# Side-chain swaps in a minibinder against a bacterial DUF86 domain-containing protein

The target is a bacterial DUF86 domain-containing protein.

Target sequence: MHDVVVNKIQTLERCLKRIEEEYVGSEDTFEENYTKQDSVILNLERASQATIDMATHIVKVKGLGLPNTSRELFDLLLENHIISEDVCKQMQGMVGFRNIAVHDYQNLNLEIVVAIVENHLGDFHAFIKEVFSGYLDKK

Starting binder sequence: SELSPEEKEKEEKERKERIKEVVKLLRQLNEIIMEAKKQGKSVKKFVELAMEFYVLAGAAIEESKHPKEDLEELREILEEARKVLAQ

The two are predicted to dock like this:
């Protein structure tokens, strides 16, 4: 039986791959290419949603609590030693970015989007790794 | 939900007002970042402040327990960004 978390990891990895495909090799023209910008931002939103879905499933299956917000999902994983403090903060930042993008897409700062793509996609990989060791390996 | 229809409508209106204020503050942060770039300053510190902004902004949009405190924390990030820009 496949775990929902495994399926969401695959979705997350696909999002990250698409971000890299859109950005790598197009760095110099990215600020002028609204189609690539839309694709990257969409896949960042989808990646963030996948982390919410993974955390939601783990919290439910392990009975870790009753979160009121998506931010609290990651607090529960941290409190139960599934993820590190650094990964918790990183995912809360990505979910926060996603929450803002829904409400003010046209005012997202491309410098921040570029910084996320260039320096913070590894934050998602760290989340996958810690969920694997902290949840999937202990099943 | 446990809320009456009237309470749900009030809460949603207040949430929409918080979202508008958060967006306004984000636009100010973006202006500060773009000014730093125009001056040839490194945007690295501003990216760090922006990530902190996103954490708190996400909480402010989703949480209703302490909306004034949530917004004040966002304003403190803006003041820090302005101080860094003025260096």
């Amino acid at each position: 039986m496949h775990d929902v978390v495994v399926n969401k990891i695959q979705t997350l990895e696909r999002c990250l791959k698409r971000i890299e495909e859109e950005y790598v090799g197009s760095e110099d023209t990215f600020e002028e290419n609204y189609t690539k910008q839309d694709s990257v931002i969409l896949n960042l939103e989808r990646a963030s949603q996948a982390t919410i879905d993974m955390a939601t499933h783990i919290v439910k299956v392990k009975g870790l609590g009753l979160p009121n917000t998506s931010r609290e999902l990651f607090d529960l994983l941290l409190e139960n030693h599934i993820i590190s403090e650094d990964v918790c903060k990183q995912m809360q930042g990505m979910v926060g970015f996603r929450n803002i993008a829904v409400h003010d897409y046209q005012n997202l700062n491309l410098e921040i989007v570029v910084a996320i793509v260039e320096n913070h996609l590894g934050d998602f990989h760290a989340f996958i790794k810690e969920v694997f060791s902290g949840y999937l390996d202990k099943k | 939900s446990e809320l009456s229809p009237e309470e749900k409508e009030k809460e949603e209106k207040e949430r929409k007002e918080r979202i508008k204020e958060v967006v306004k503050l984000l636009r100010q942060l973006n202006e500060i970042i773009m000014e730093a770039k125009k001056q040839g300053k490194s945007v690295k510190k501003f990216v760090e402040l922006a990530m902190e902004f996103y954490v708190l902004a996400g909480a402010a949009i989703e949480e209703s327990k302490h909306p004034k405190e949530d917004l004040e924390e966002l304003r403190e990030i803006l003041e820090e960004a302005r101080k860094v820009l003025a260096q």

All structures and binding effects described here are computed rather than measured.

## 1. Positions 27 and 30

Two swaps alter the binder's first helix: arginine 27 to lysine and asparagine 30 to leucine. Arg27 forms a salt bridge with target Asp104, and Asn30 hydrogen-bonds to the backbone of target Asn107.

Predicted binding is weaker, so the start remains the parent sequence, the best design so far. Leu30 lies against target Asn109 and Ile112, but both polar links vanish, and either loss could matter.

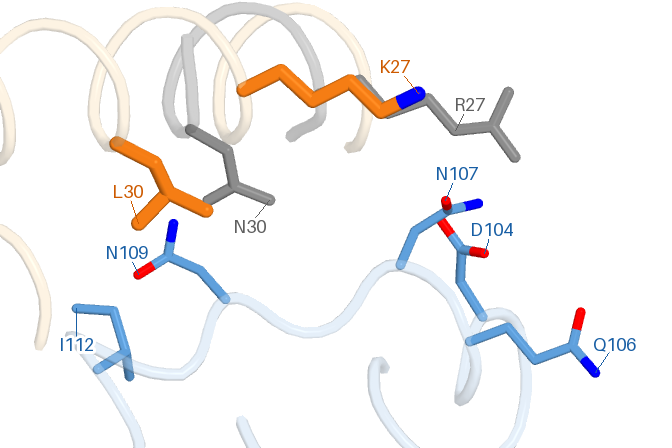
Arginine 27 to lysine and asparagine 30 to leucine, with old side chains gray, new ones orange, and target residues including Asp104 and Asn107 blue. These views use one predicted model apiece and draw its polar contacts as dashes; a bond that most other predictions lack is treated as absent in the text.

## 2. Position 63

In a binder loop, the swap is glutamate 63 to tyrosine. Glu63 only grazes target Thr69.

The variant is predicted to bind far more tightly and becomes the parent sequence. Tyr63 rests on target Asn68, and the backbone of binder Gly58 gains a hydrogen bond to target Asn99. The ring probably supplies a broader packing surface.

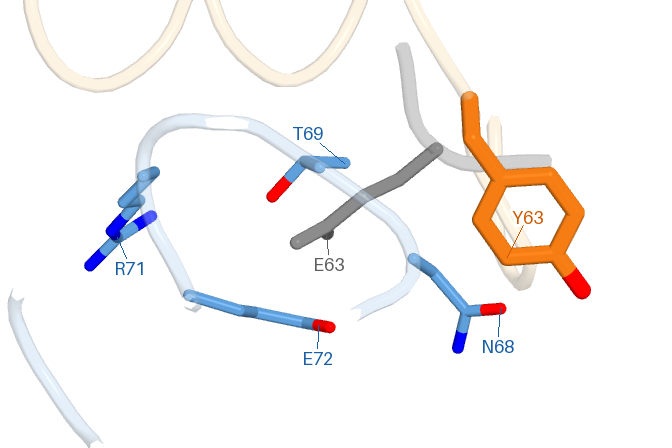
Glutamate 63 to tyrosine, with target Asn68 and Thr69.

## 3. Position 47

This variant changes valine 47 to arginine in the second helix, where Val47 contacts target Ile112 and Ala115.

By the model, it is far less likely to bind. No reliable bound arrangement emerges, perhaps because a long, charged side chain suits this nonpolar patch poorly.

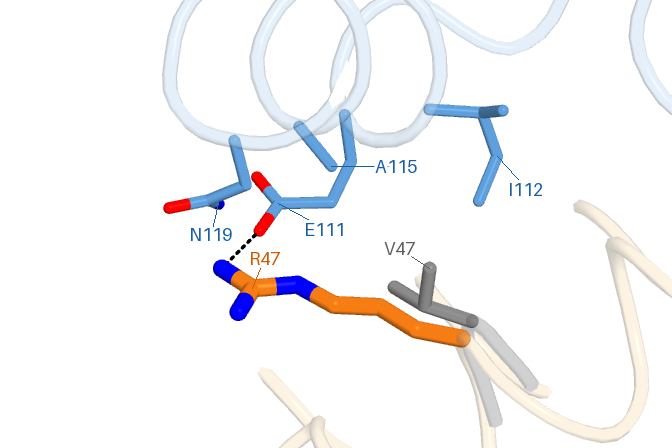
Valine 47 to arginine, near target Ile112 and Ala115.

## 4. Position 47

The same contact with target Ile112 and Ala115 receives another swap, valine 47 to alanine.

Predicted binding is much weaker. Ala47 scarcely reaches Ile112. Together with the arginine result, this suggests a need for a medium-sized nonpolar side chain.

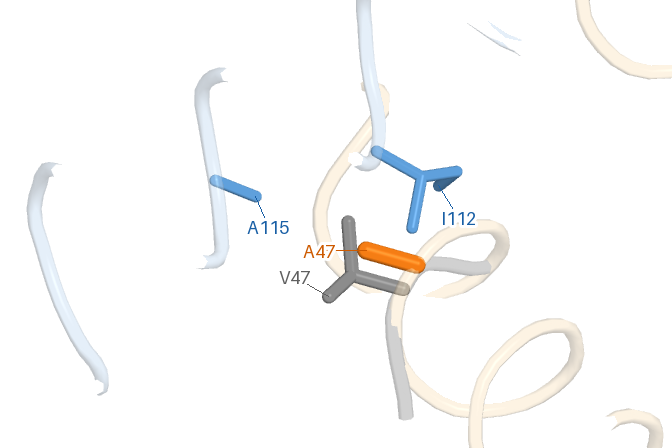
Valine 47 to alanine, beside target Ile112 and Ala115.

## 5. Positions 51 and 59

The second helix takes methionine 51 to histidine and alanine 59 to glutamine. Met51 covers target Gly93, while Ala59 meets target Arg71.

The pair is predicted to diminish binding greatly. The binder cannot be placed with confidence, so contacts cannot show which swap is responsible.

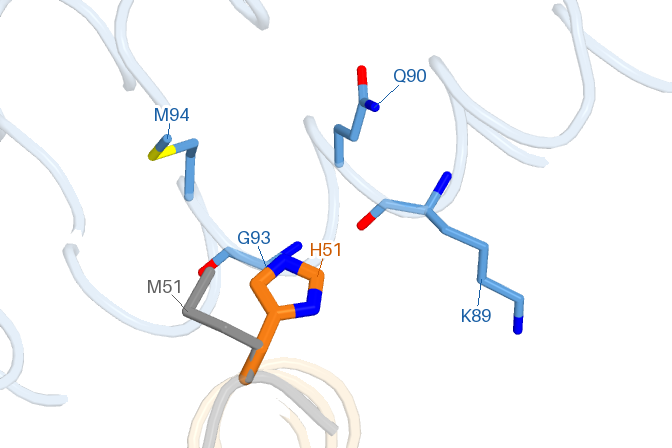
Methionine 51 to histidine, overlaid on the parent's pose near target Lys89 and Gly93.

## 6. Positions 43 and 57

Also in the second helix come valine 43 to leucine and alanine 57 to glycine. Val43 has no lasting target contact, and Ala57 brushes target Ile100.

Predicted binding is stronger, and both swaps enter the parent sequence. Leu43 reaches target Glu111, while binder Val22 and Phe53 now meet Ile100. Leucine's reach may help, as may the room glycine leaves, but their effects cannot be separated.

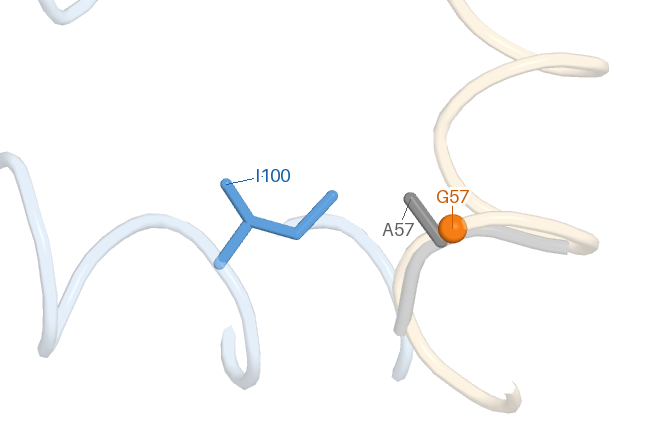
Alanine 57 to glycine, beside target Ile100.

## 7. Positions 50 and 51

Second-helix neighbors change together: alanine 50 to isoleucine and methionine 51 to asparagine. Ala50 contacts target Ile112, and Met51 spans target Gly93 and Ile116.

This variant is predicted to bind more weakly. Both new side chains only skim the target, and binder Ile33 loses target Ile112. Poorer nonpolar packing is a plausible cause.

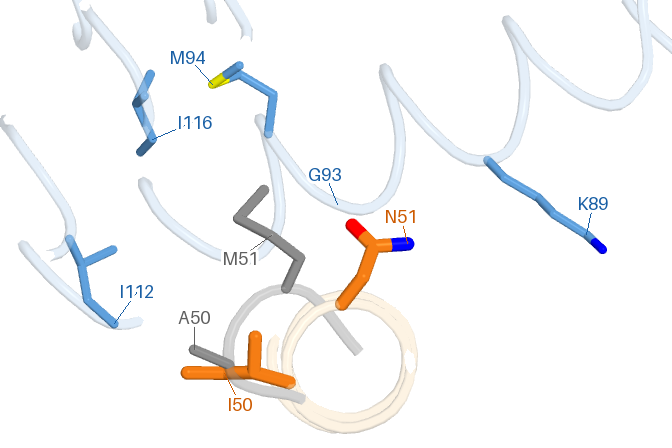
Alanine 50 to isoleucine and methionine 51 to asparagine, with target Gly93, Ile112 and Ile116.

## 8. Position 62

Next is glutamate 62 to tryptophan, at the end of the second helix. Glu62 touches target Thr69 and hydrogen-bonds to target Asn99 and to Ser70's side chain and backbone.

The model makes binding far less likely and finds no dependable placement. A bulky ring presumably cannot replace a carboxylate that accepts hydrogen bonds.

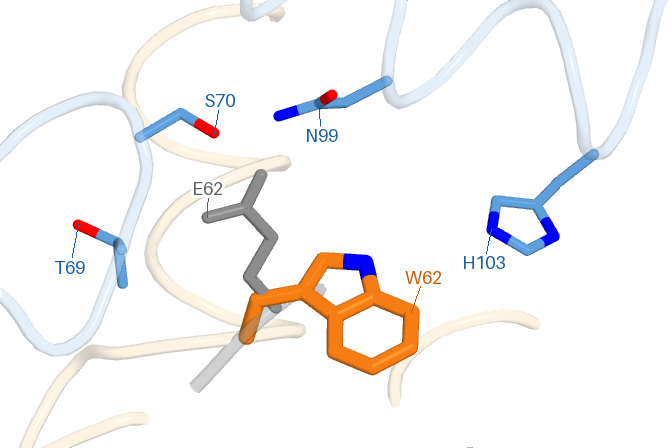
Glutamate 62 to tryptophan, overlaid on the parent's pose near target Ser70 and Asn99.

## 9. Positions 27 and 63

Arginine 27 to glutamine accompanies tyrosine 63 to phenylalanine. Arg27 pairs with target Asp104, and the loop's Tyr63 leans on target Asn68.

Predicted binding is about the same, and the parent sequence stays. Phe63 retains the Asn68 contact, suggesting that the ring matters more than its hydroxyl. Gln27 gives up the salt bridge, which appears dispensable here.

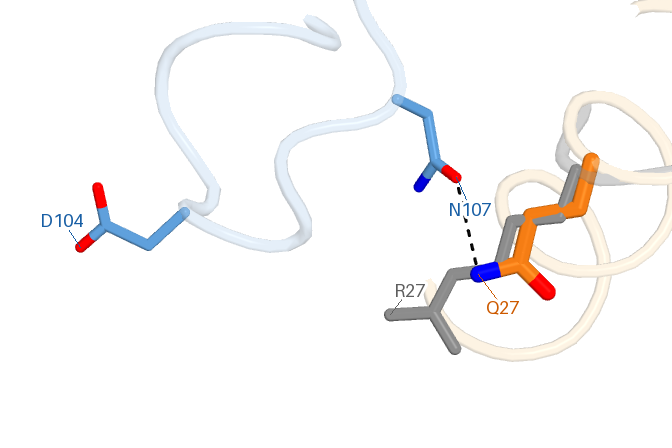
Arginine 27 to glutamine, with target Asp104 and Asn107.

## 10. Positions 59 and 61

This variant combines alanine 59 to glutamine and isoleucine 61 to methionine in the second helix. Ala59 touches target Arg71, and Ile61 meets target Asn99 and Ile100.

The swaps are predicted to diminish binding. Gln59 adds target Thr69 and Met61 trades Asn99 for target His103, but binder Asn30 and Glu62 lose hydrogen bonds, which may outweigh the new packing.

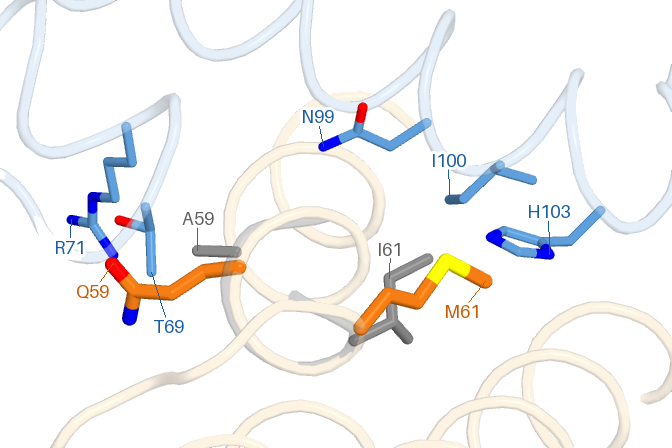
Alanine 59 to glutamine and isoleucine 61 to methionine, with target Arg71, Ile100 and His103.

## 11. Position 19

The swap is isoleucine 19 to glutamine, where the first helix rests against target His103.

Predicted binding hardly changes, and the parent sequence keeps Ile19. Gln19 makes no persistent contact, while binder Leu26 gains packing around target Ile100. The lost contact may be minor or compensated.

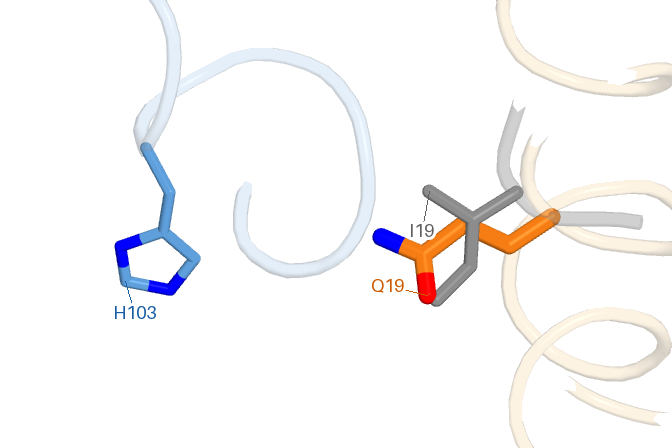
Isoleucine 19 to glutamine, beside target His103.

## 12. Positions 37 and 51

Each helix takes a swap: lysine 37 to phenylalanine and methionine 51 to threonine. Lys37 forms salt bridges with target Glu31 and Glu111, and Met51 contacts target Gly93 and Ile116.

The variant is predicted to bind far more weakly. Phe37 merely grazes Glu111, and Thr51 holds no stable contact. Lost charge pairing and lost reach could both contribute.

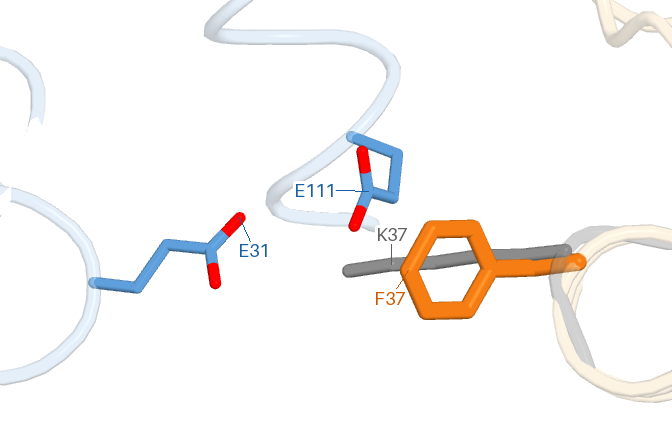
Lysine 37 to phenylalanine, with target Glu31 and Glu111.

## 13. Position 54

Midway along the second helix comes tyrosine 54 to isoleucine. Tyr54 lies across target Gly96, Phe97, Ile100 and Ile112.

Predicted binding is much weaker. Ile54 touches the same residues, so its partners alone do not explain this. A branched side chain may fill the space less well than a flat ring, and binder Val22, Asn30 and Ile33 also lose contacts.

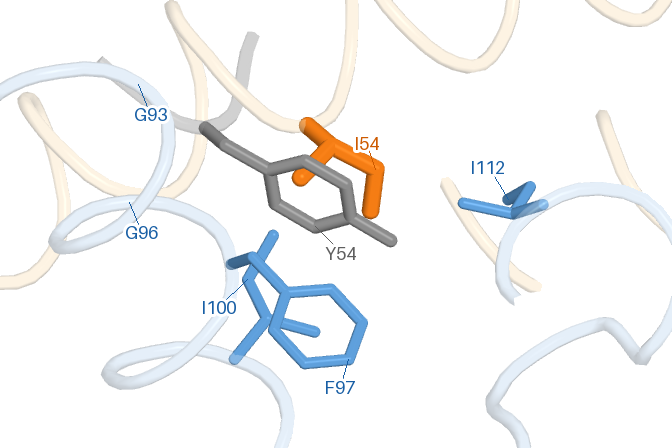
Tyrosine 54 to isoleucine, among target Gly96, Phe97, Ile100 and Ile112.

## 14. Position 33

This variant changes isoleucine 33 to arginine in the first helix, where Ile33 sits against target Ile112.

The swap is predicted to diminish binding sharply. Arg33 gains a salt bridge to target Glu111 and a hydrogen bond to target Asn109, but leaves Ile112. These polar links apparently cannot repay the lost nonpolar packing.

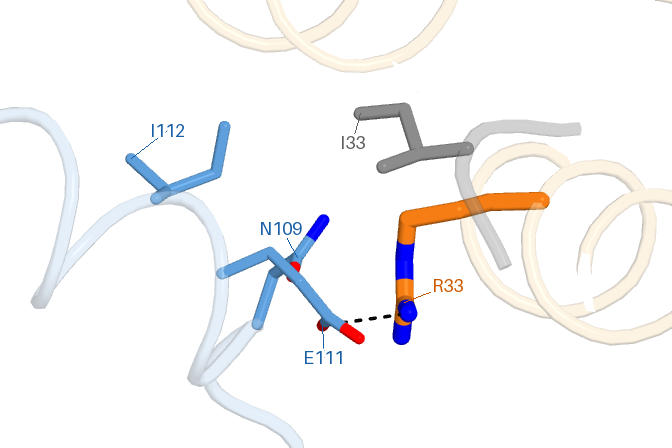
Isoleucine 33 to arginine, with target Asn109, Glu111 and Ile112.

## 15. Position 26

Another first-helix swap is leucine 26 to asparagine. Leu26 makes only glancing contact with target Ile100.

It is predicted to boost binding greatly and joins the parent sequence. Asn26 settles against Ile100 and binder Ala59 gains target Thr69, though binder Ala50 and Tyr54 lose some packing. A smaller side chain may fit better, but the contacts do not explain so large a gain.

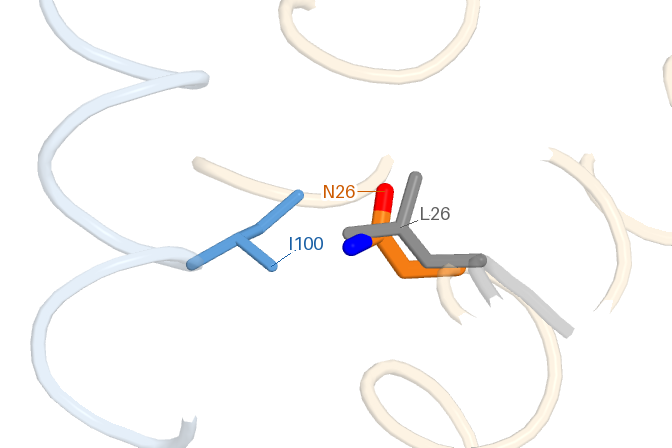
Leucine 26 to asparagine, beside target Ile100.

## 16. Position 50

In the second helix, the swap is alanine 50 to tryptophan. Ala50 now only brushes target Ile112.

By the model, the variant is much less likely to bind. Trp50 contacts target Ile112 and Ile116, while binder Ile33 and Tyr54 lose Ile112. The large ring probably crowds them out.

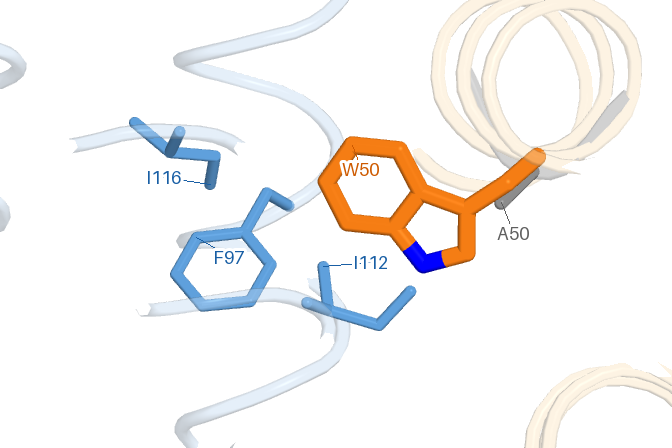
Alanine 50 to tryptophan, with target Phe97, Ile112 and Ile116.

## 17. Position 34

This variant carries methionine 34 to histidine in the first helix. Met34 lies against target Glu111.

Predicted binding is essentially unchanged, and the swap is not kept. His34 has no consistent contact, while binder Ile33 picks up Glu111, so position 34 seems peripheral.

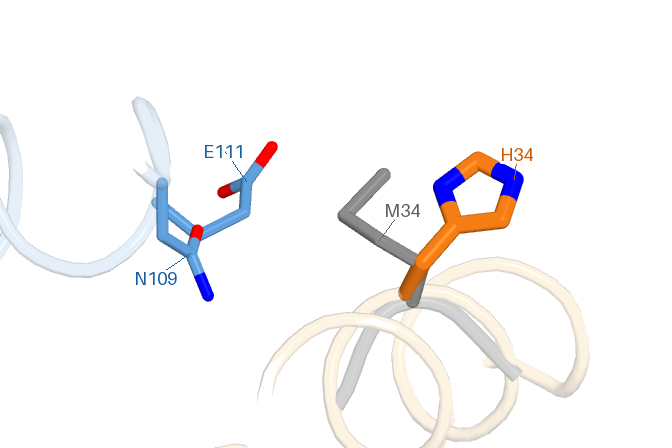
Methionine 34 to histidine, near target Asn109 and Glu111.

## What this target wants from a binder

The best design, variant 15, is predicted to bind far more tightly than the start. It carries leucine 26 to asparagine, valine 43 to leucine, alanine 57 to glycine and glutamate 63 to tyrosine.

Final sequence: SELSPEEKEKEEKERKERIKEVVKLNRQLNEIIMEAKKQGKSLKKFVELAMEFYVLGGAAIEYSKHPKEDLEELREILEEARKVLAQ

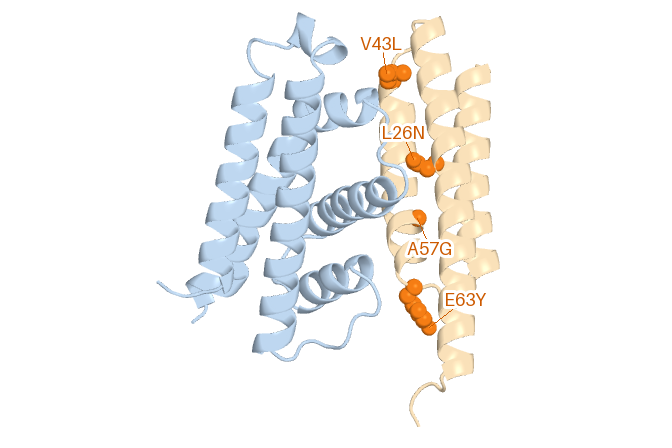
The final complex, with the target pale blue, the binder pale orange and side chains that differ from the start as orange spheres.

The predictions favor closely fitted nonpolar packing around target Phe97, Ile112 and Ala115, supplied by binder Ile33, a medium-sized Val47, a small Ala50 and an aromatic Tyr54. They also favor binder Glu62 hydrogen-bonding to target Ser70, an aromatic ring at 63 against target Asn68, and Asn26 beside target Ile100.

Paired swaps give less direct support to binder Leu43 with Gly57, Met51 over target Gly93, and a positive Lys37 near target Glu31 and Glu111. Binder positions 19 and 34, and probably 27, look more tolerant.

The predictions disfavor arginine at binder positions 33 or 47, shrinking Val47, replacing the ring at 54 with isoleucine, and tryptophan at 50 or 62. Added contacts appear to be a poor trade when they displace the packing around target Ile112.